# A Nanobody on a Charged Helical Surface of SepF: Questions and Answers

## The site and its chemistry

How does a binder hold a surface where greasy patches and charges of both signs sit side by side? The target is the cell division protein SepF from a Thermoplasmatales archaeon. One helical stretch of its site offers Y38, L41, K42, I45, K46, Y49 and E50; another offers R70, N73, E74, R77, S80 and D81. A binder needs nonpolar side chains for the first kind of feature and well-matched charges for the second.

Target sequence: MINMFGRQKKGYIDLEETGVEKKEEAKMYVRIAEVHKYEDLKELIKHVYEGNMLVMDISPVSADSIEVERIINEMKRVASDVNGDIVGIDRNRFMITPAGVKVDRRKLKTY

The binder is a nanobody, numbered here sequentially along its chain.

Starting binder sequence: QVQLQESGGGLVQPGGSLRLSCAASGRLYSDDTLSWFRQAPGKEREFVAVALLGNDDIFYADSVQGRFTVSRDDAKNTVYLQMNSLKPEDTAVYYCAINRLGGSGGPQRYWGQGTQVTVSA

The two are predicted to dock like this:
């Protein structure tokens, strides 16, 4: 039962362990992107298909409601293909999840 | 417009192999994606693999990673799905599909008719 993240959390490799340097590998990444136009999606959809989560910041295009609708509809299709999920985090940010990951839309209480 | 025809399905024993073909009639664009899906009786359609036709990126569902391989023959306008180490849970109708990013008319998706794969002892 070995922790995949090791015993360090820092912006650089911990050299305390003598002589061995390893790149941490994640099972899944959360990719973060700004979206400026519908055509940007060509470079983004691969991340969802390969099993990563994607957070899209649509602030640059948010004033163009038609373009926003096109973007969201395409990402709904990609999420549907992989049986993942898509949810708006706020007005300008949307999260798309890959296979096996769903978003619980109920907010958790911490008080 | 593009039309898709799958072929190569059949009955195979567990551990066996099959190669499916998805032959396209009509032009394939570099912006297209070609995907494989499967649907077993009583289940929802499941993603199997996708090829991004503009480059060599190919991605697989976890359930088939390492067992299935996508390849292309551009001269024949055909994409293949090589299925190795087949298991009974791979039994399904397999579909290929093209998704085309459109302009103002939005994206278009084109489906083949499917080919049956049956894995049983």
């Amino acid at each position: 039962m070995i922790n995949m993240f090791g015993r360090q959390k820092k912006g650089y490799i911990d050299l305390e362990e003598t002589g061995v340097e390893k790149k941490e590998e994640a099972k899944m990444y959360v990719r973060i992107a700004e979206v400026h136009k519908y055509e940007d999606l060509k470079e983004l959809i691969k991340h969802v298909y390969e099993g990563n989560m994607l957070v899209m910041d649509i602030s640059p295009v948010s004033a163009d409601s038609i373009e926003v609708e096109r973007i969201i509809n395409e990402m709904k299709r990609v999420a549907s293909d992989v049986n993942g999920d898509i949810v708006g985090i706020d007005r300008n940010r949307f999260m798309i999840t890959p296979a096996g990951v769903k978003v619980d839309r109920r907010k958790l209480k911490t008080y | 417009q593009v039309q898709l025809q799958e072929s190569g399905g059949g009955l195979v024993q567990p551990g066996g192999s099959l190669r499916l073909s998805c032959a396209a009639s009509g032009r394939l664009y570099s912006d297209d994606t070609l995907s494989w899906f499967r649907q077993a009786p009583g289940k929802e359609r499941e993603f199997v693999a996708v090829a991004l036709l503009g480059n060599d990126d190919i991605f697989y569902a976890d359930s088939v990673q390492g067992r299935f391989t996508v390849s292309r023959d551009d001269a024949k306008n055909t994409v293949y799905l090589q299925m190795n180490s087949l298991k009974p849970e791979d039994t399904a109708v397999y579909y290929c599909a093209i998704n085309r990013l459109g302009g103002s008319g939005g994206p278009q998706r084109y489906w083949g008719q499917g080919t049956q794969v049956t894995v049983s002892a």

In the starting model, the binder's D31 (CDR1) pairs with target K42. In CDR2, L52 and F59 cover K46, with F59 also reaching Y49 and E50. In CDR3, N99 hydrogen-bonds to E74 and R77, L101 lies against Y38, K42 and E74, and R109 forms a salt bridge with D81.

All structures and outcomes here are computed; none is measured. Each mutant is built from the running best, at first the starting binder, and replaces it only if predicted to bind better.

## The arginine, the asparagine and the CDR2 aromatic

Assess whether the S104->F, R109->N mutant, with both mutations in CDR3, is likely to gain or lose affinity for the target.

Result: Likely to lose affinity, by a large predicted margin; the running best stands. S104 had no steady target contact, while R109 paired with D81 and lay against R77. Asparagine has no charge to offer D81, a plausible cause, but the model finds no reliable placement for this mutant, and the mutations are not separated.

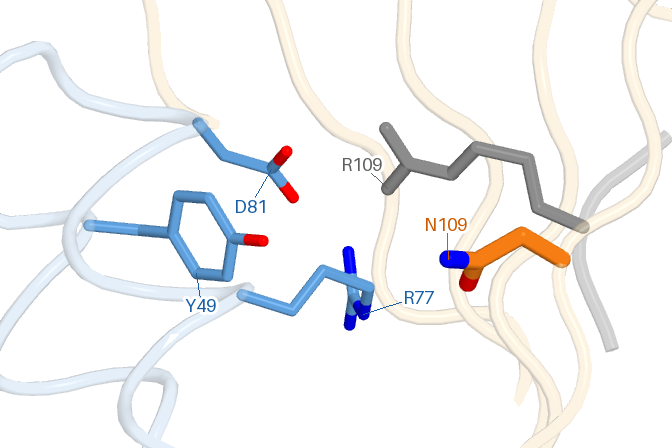
Close-up of R109->N, old side chain gray, new one orange, and target residues Y49, R77 and D81 blue. These views use one predicted model apiece and draw its polar contacts as dashes; a bond that most other predictions lack is treated as absent in the text.

Is the N99->P, L101->Y mutant, also in CDR3, deleterious to binding of the target?

Result: Yes, strongly deleterious by prediction, so it is not kept. N99 gave hydrogen bonds to E74 and R77, and L101 covered Y38, K42 and E74. Proline's side chain cannot hydrogen-bond, which may contribute. With no trustworthy pose, the share of L101->Y stays unknown.

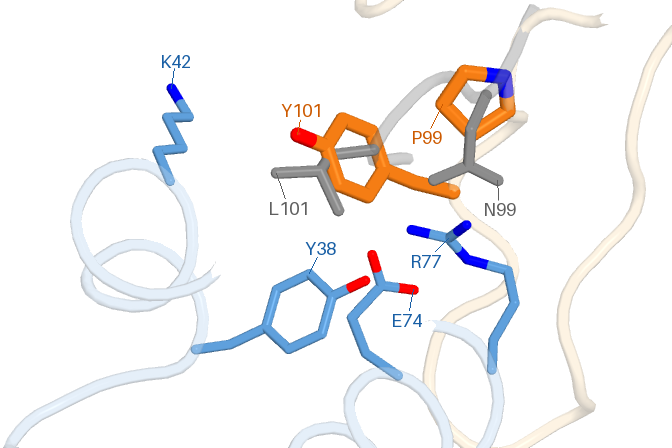
Close-up of L101->Y and N99->P, laid onto the earlier pose, with target residues Y38, K42, E74 and R77.

Explain how F59->Y in CDR2, together with N99->L in CDR3, changes binding to the target.

Result: It is predicted to erode binding severely, and the running best is unchanged. F59 rested on K46, Y49 and E50; N99 bonded to E74 and R77. Leucine cannot replace those polar contacts, a likely factor, but the prediction offers no dependable pose and this pair alone cannot assign blame.

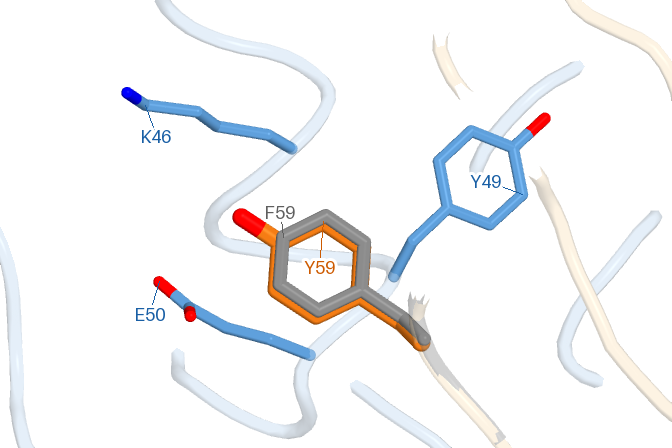
Close-up of F59->Y, laid onto the earlier pose, with target residues K46, Y49 and E50.

Following R109->L alone, how does the binder compare with the running best in its binding to the target?

Result: It is predicted to bind far worse than the reference, which remains in place. Here the loss belongs to a single mutation. R109 was the partner of D81; leucine is nonpolar and uncharged, so losing that salt bridge is the probable reason. The mutant's own contacts cannot be read with confidence.

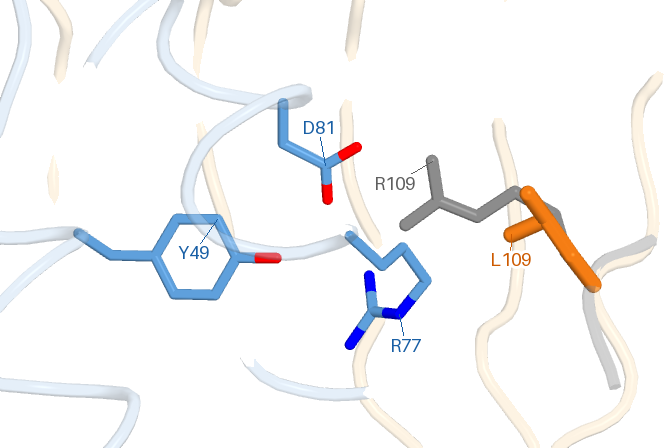
Close-up of R109->L, laid onto the earlier pose, with target residues Y49, R77 and D81.

Assess whether the D31->L, R109->N mutant, spanning CDR1 and CDR3, is likely to gain or lose affinity for the target.

Result: Likely to lose affinity, again by a large predicted margin; nothing carries forward. Both original residues made salt bridges, D31 with K42 and R109 with D81. Neither replacement carries a charge, so both pairings would be lost. How much each matters is unresolved, and no firm pose emerges.

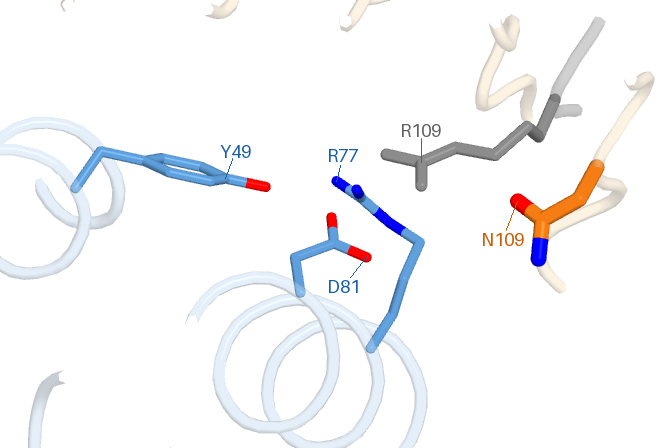
Close-up of R109->N, with target residues Y49, R77 and D81.

## CDR2 over the K46 and Y49 patch

Is the mutant combining L52->F in CDR2 with G105->S in CDR3 deleterious to binding of the target?

Result: No; it is predicted to be highly advantageous, and both mutations enter the running best. L52 touched only K46, whereas F52 covers I45 as well, perhaps because its aromatic ring offers more nonpolar surface. Position 105 has no steady contact before or after. The backbone of the binder's R45 also gains a hydrogen bond to N83. The pair was tested together, so the credit is shared.

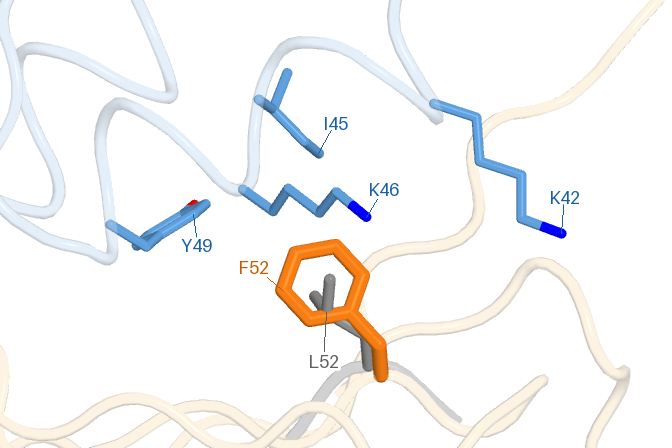
Close-up of L52->F, with target residues K42, I45, K46 and Y49.

Explain how F59->Y, now on its own, changes binding to the target.

Result: It is predicted to leave binding about as is, so the running best keeps F59. Tyrosine touches the same three residues, K46, Y49 and E50. Both side chains are aromatic and similar in size, which probably explains the small effect.

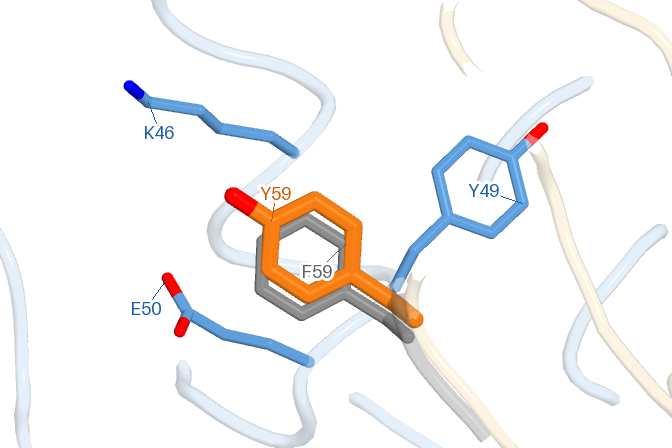
Close-up of F59->Y, with target residues K46, Y49 and E50.

Following S30->N in CDR1 and F59->R in CDR2, how does the binder compare with the running best in its binding to the target?

Result: It is predicted to bind worse than the reference, which is retained. R59 gains a salt bridge with E50 and still touches K46, but loses Y49. Arginine also places positive charge near the positive K46, a possible cost. Residue 30 has no steady contact in either version, though its mutation was not tested apart.

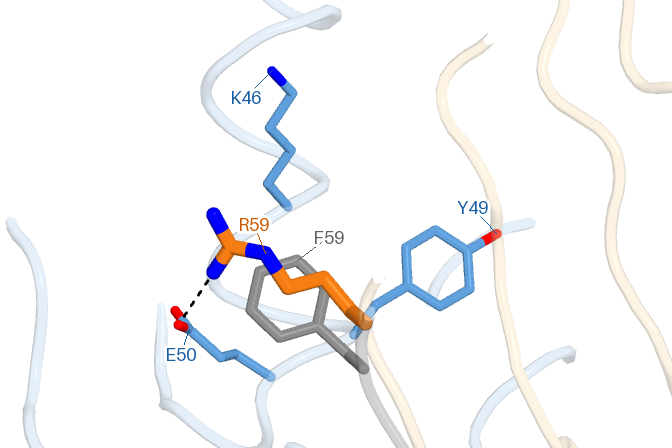
Close-up of F59->R, with target residues K46, Y49 and E50.

## R109 and D57, two charged partners

Assess whether the R109->M mutant is likely to gain or lose affinity for the target.

Result: Likely to lose affinity, with a large predicted drop; R109 stays. Methionine is long but uncharged, so it cannot keep the salt bridge with D81. That suggests length alone does not suffice here. No confident placement is available to show what M109 does instead.

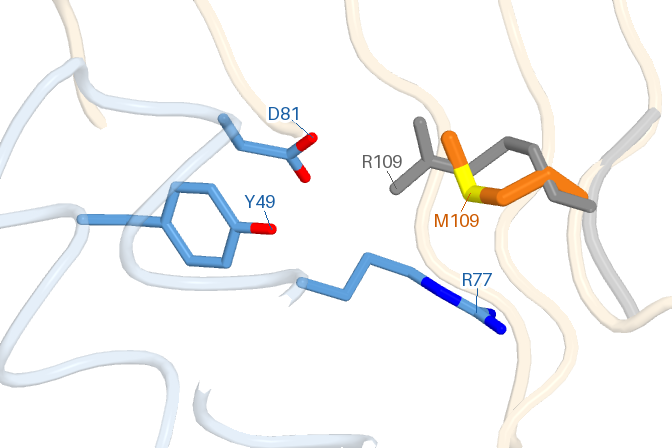
Close-up of R109->M, laid onto the earlier pose, with target residues Y49, R77 and D81.

Is the mutant with D57->W in CDR2 and G106->A in CDR3 deleterious to binding of the target?

Result: No, it is neutral by prediction, and the running best does not change. D57 gives up its salt bridge with K46, while W57 spreads over Y38, E39, L41, K42 and I45. Broad aromatic contact may offset the lost charge pairing. However, the whole pose shifts, so this is not a simple swap. Position 106 makes no steady contact either way.

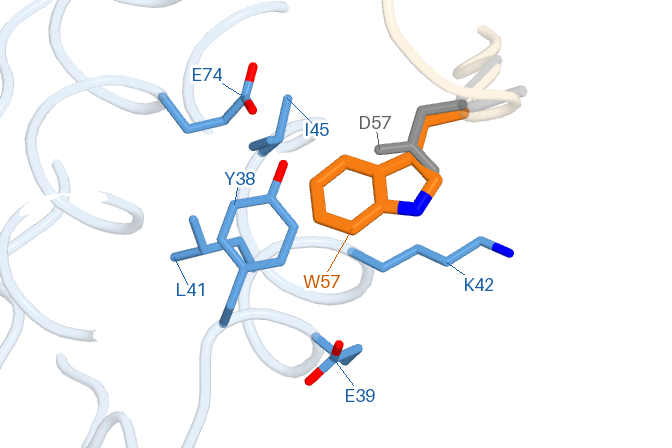
Close-up of D57->W, the old binder laid onto the new pose, with target residues Y38, E39, L41, K42, I45 and E74.

## CDR3 against Y38, K42 and E74

Explain how N99->S with L101->I changes binding to the target.

Result: It is predicted to erode binding, and neither mutation is kept. S99 keeps a hydrogen bond to R77 but loses the one to E74, perhaps because serine is shorter. I101 leaves E74 and meets Y38 and K42 instead. The binder's F47 also loses V82. The separate effects cannot be told apart.

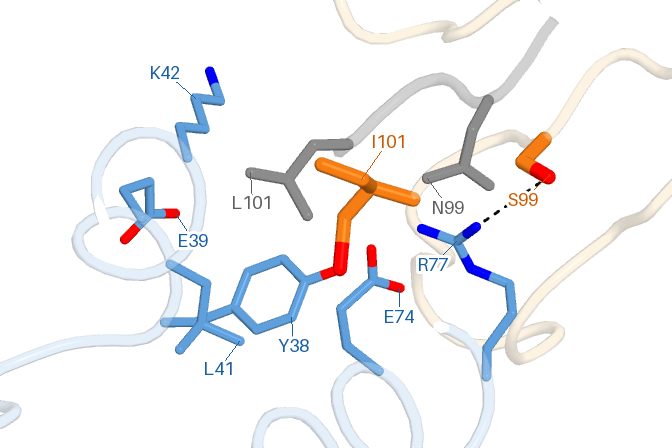
Close-up of L101->I and N99->S, with target residues Y38, E39, L41, K42, E74 and R77.

Following D57->Y and L101->M, how does the binder compare with the running best in its binding to the target?

Result: It is predicted to bind far worse than the reference, which holds its place. Y57 swaps the salt bridge with K46 for contact with Y38, and M101 moves from E74 to R77 and S80. The lost charge pairing may matter, but the binder is also posed differently, and neither mutation can be singled out.

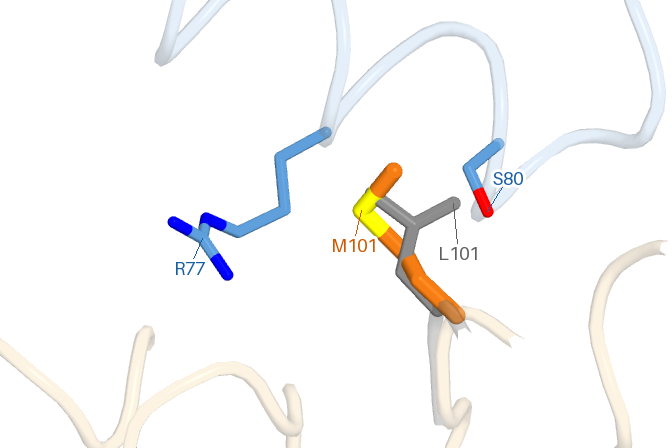
Close-up of L101->M, the old binder laid onto the new pose, with target residues R77 and S80.

Assess whether the R109->W mutant is likely to gain or lose affinity for the target.

Result: Likely to lose affinity, by a large predicted margin; the arginine remains. Tryptophan is big and aromatic but has no positive charge for D81, the probable problem. The model does not place the mutant reliably.

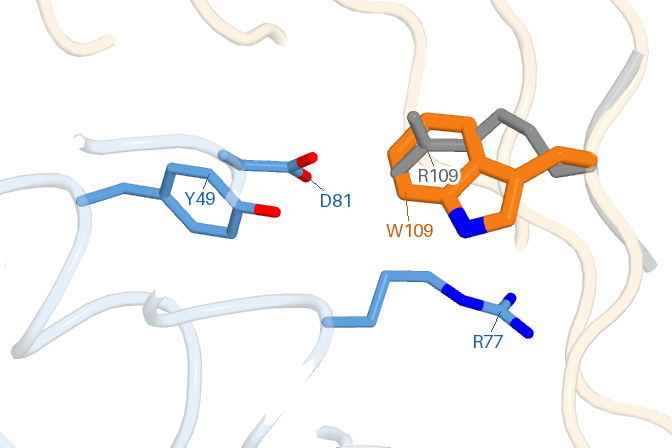
Close-up of R109->W, laid onto the earlier pose, with target residues Y49, R77 and D81.

Is L101->F, as a single mutation, deleterious to binding of the target?

Result: No; it is predicted to be advantageous, and F101 joins the running best. L101 touched only E74 in that design, whereas F101 spans Y38, L41, K42 and E74. The larger aromatic surface is the likely reason. F52 also picks up Y49, and P107 picks up E74.

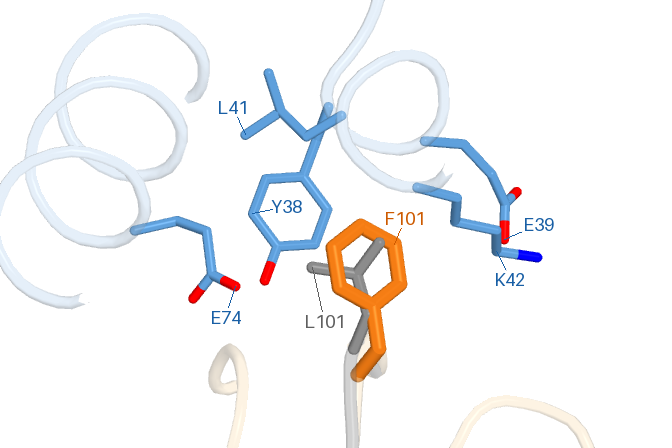
Close-up of L101->F, with target residues Y38, E39, L41, K42 and E74.

## The CDR3 backbone and its neighbours

Explain how G103->W with P107->I changes binding to the target.

Result: It is predicted to erode binding, so both original residues stay. W103 keeps the backbone hydrogen bond to R70, and I107 adds R77 to its contact with E74. The listed contacts therefore do not account for the loss, although D57 now sits near the like-charged E43, a possible minor penalty.

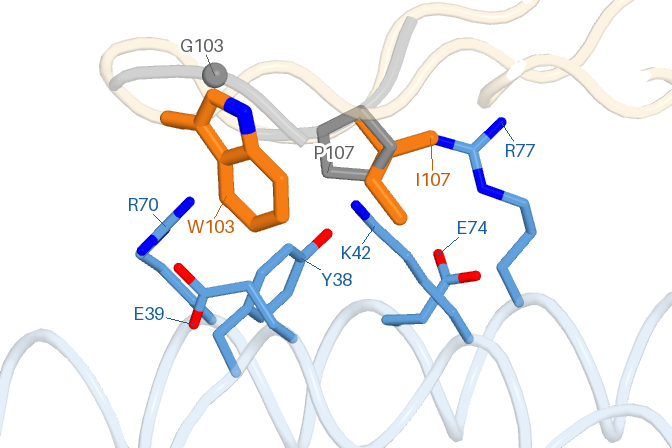
Close-up of P107->I and G103->W, with target residues Y38, E39, K42, R70, E74 and R77.

Following F59->M and R109->E, how does the binder compare with the running best in its binding to the target?

Result: It is predicted to bind far worse than the reference, which is unchanged. Glutamate reverses the charge at 109 and would face D81 with like charge, a likely cause. F59 covered K46, Y49 and E50, but without a reliable pose the effect of methionine there is unknown.

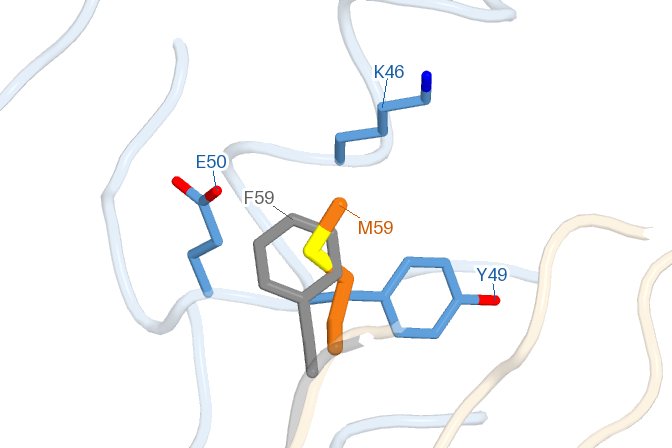
Close-up of F59->M, with target residues K46, Y49 and E50.

Assess whether the G102->I, R109->G mutant is likely to gain or lose affinity for the target.

Result: Likely to lose affinity, with a large predicted drop; neither mutation survives. G109 has no side chain to reach D81 and makes no steady contact, which probably hurts. Residue 102 has only marginal contact, with Y38 before and E39 after. Elsewhere, N99 loses its hydrogen bond to R77, and D57 no longer rests on K46.

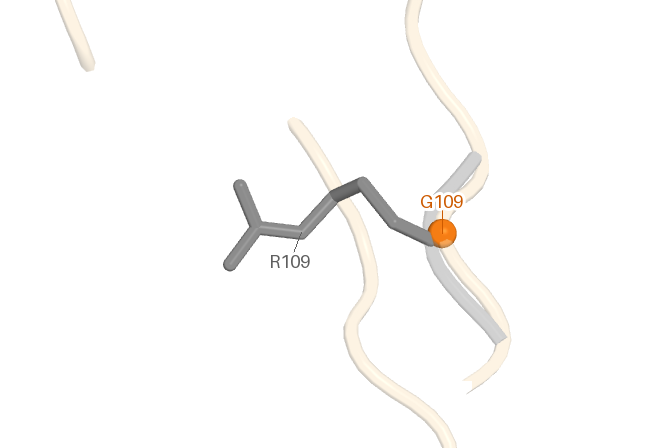
Close-up of R109->G, the old binder laid onto the new pose, with no target residue near enough to be drawn.

## CDR2 and CDR3 side by side

Is the mutant with F52->L in CDR2 and N99->K in CDR3 deleterious to binding of the target?

Result: Yes, strongly deleterious by prediction, and the running best stands. F52 covered I45, K46 and Y49, and N99 hydrogen-bonded to R77. Lysine would bring positive charge towards positive R77, one plausible cost, while leucine gives up the aromatic ring. The pose is too uncertain to divide the loss.

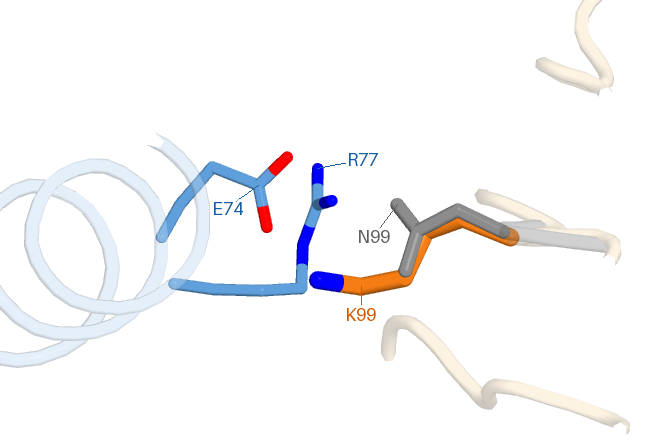
Close-up of N99->K, laid onto the earlier pose, with target residues E74 and R77.

Explain how F59->V with P107->G changes binding to the target.

Result: It is predicted to boost binding, and both mutations are carried forward. V59 keeps Y49 and E50 but drops K46. G107 trades side-chain contact with E74 for backbone hydrogen bonds to Y38, E74 and R77, perhaps because glycine's backbone is less restricted than proline's. The backbone of S105 also bonds to N73, while F47 loses V82 and F52 loses Y49. The pair shares the credit.

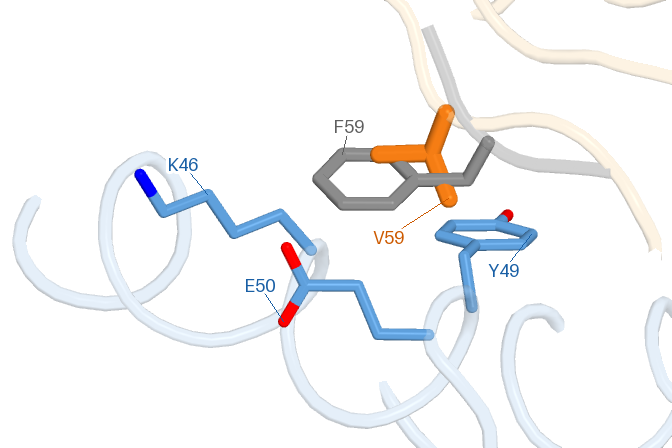
Close-up of F59->V, with target residues K46, Y49 and E50.

The overall best is therefore the starting binder with L52->F, F59->V, L101->F, G105->S and P107->G, predicted to bind far better than the start.

Final binder sequence: QVQLQESGGGLVQPGGSLRLSCAASGRLYSDDTLSWFRQAPGKEREFVAVAFLGNDDIVYADSVQGRFTVSRDDAKNTVYLQMNSLKPEDTAVYYCAINRFGGSSGGQRYWGQGTQVTVSA

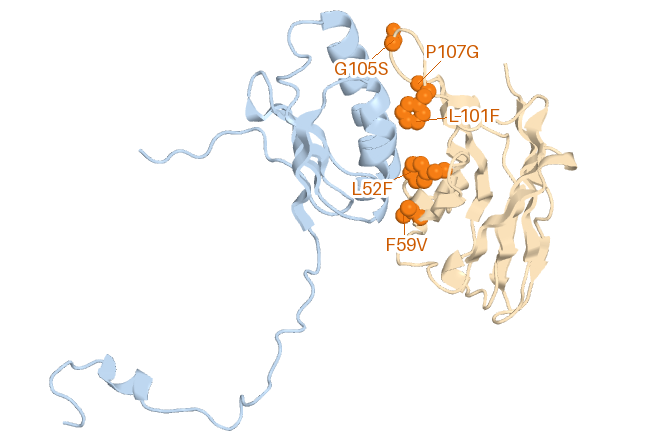
The whole final complex, target pale blue and binder pale orange, with side chains that differ from the start as orange spheres.

## What this target wants from a binder

The predictions favor a positive charge at 109, facing D81. Every replacement tried there falls far behind, and leucine, methionine and tryptophan do so as single mutations. Avoid neutral or negative residues.

At 101, they favor phenylalanine against Y38, L41, K42 and E74, a gain seen in isolation. Tyrosine, isoleucine and methionine appear only in losing pairs. At 52, phenylalanine over I45 and K46 looks favorable, though it was never tested alone.

Position 59 tolerates tyrosine, and valine sits in a winning pair; arginine appears in a losing one. A modest nonpolar side chain seems enough. N99 is best kept for its hydrogen bonds to E74 and R77, since every mutant that changes it loses, always alongside another mutation. Keeping D31 opposite K42 and D57 opposite K46 is also reasonable, though tryptophan at 57 comes out neutral in a shifted pose.

Finally, the CDR3 backbone deserves room to bond: G103 to R70, S105 to N73 and G107 to Y38, E74 and R77. Bulk at 103 and 107 accompanies a predicted loss, but those two mutations were made together.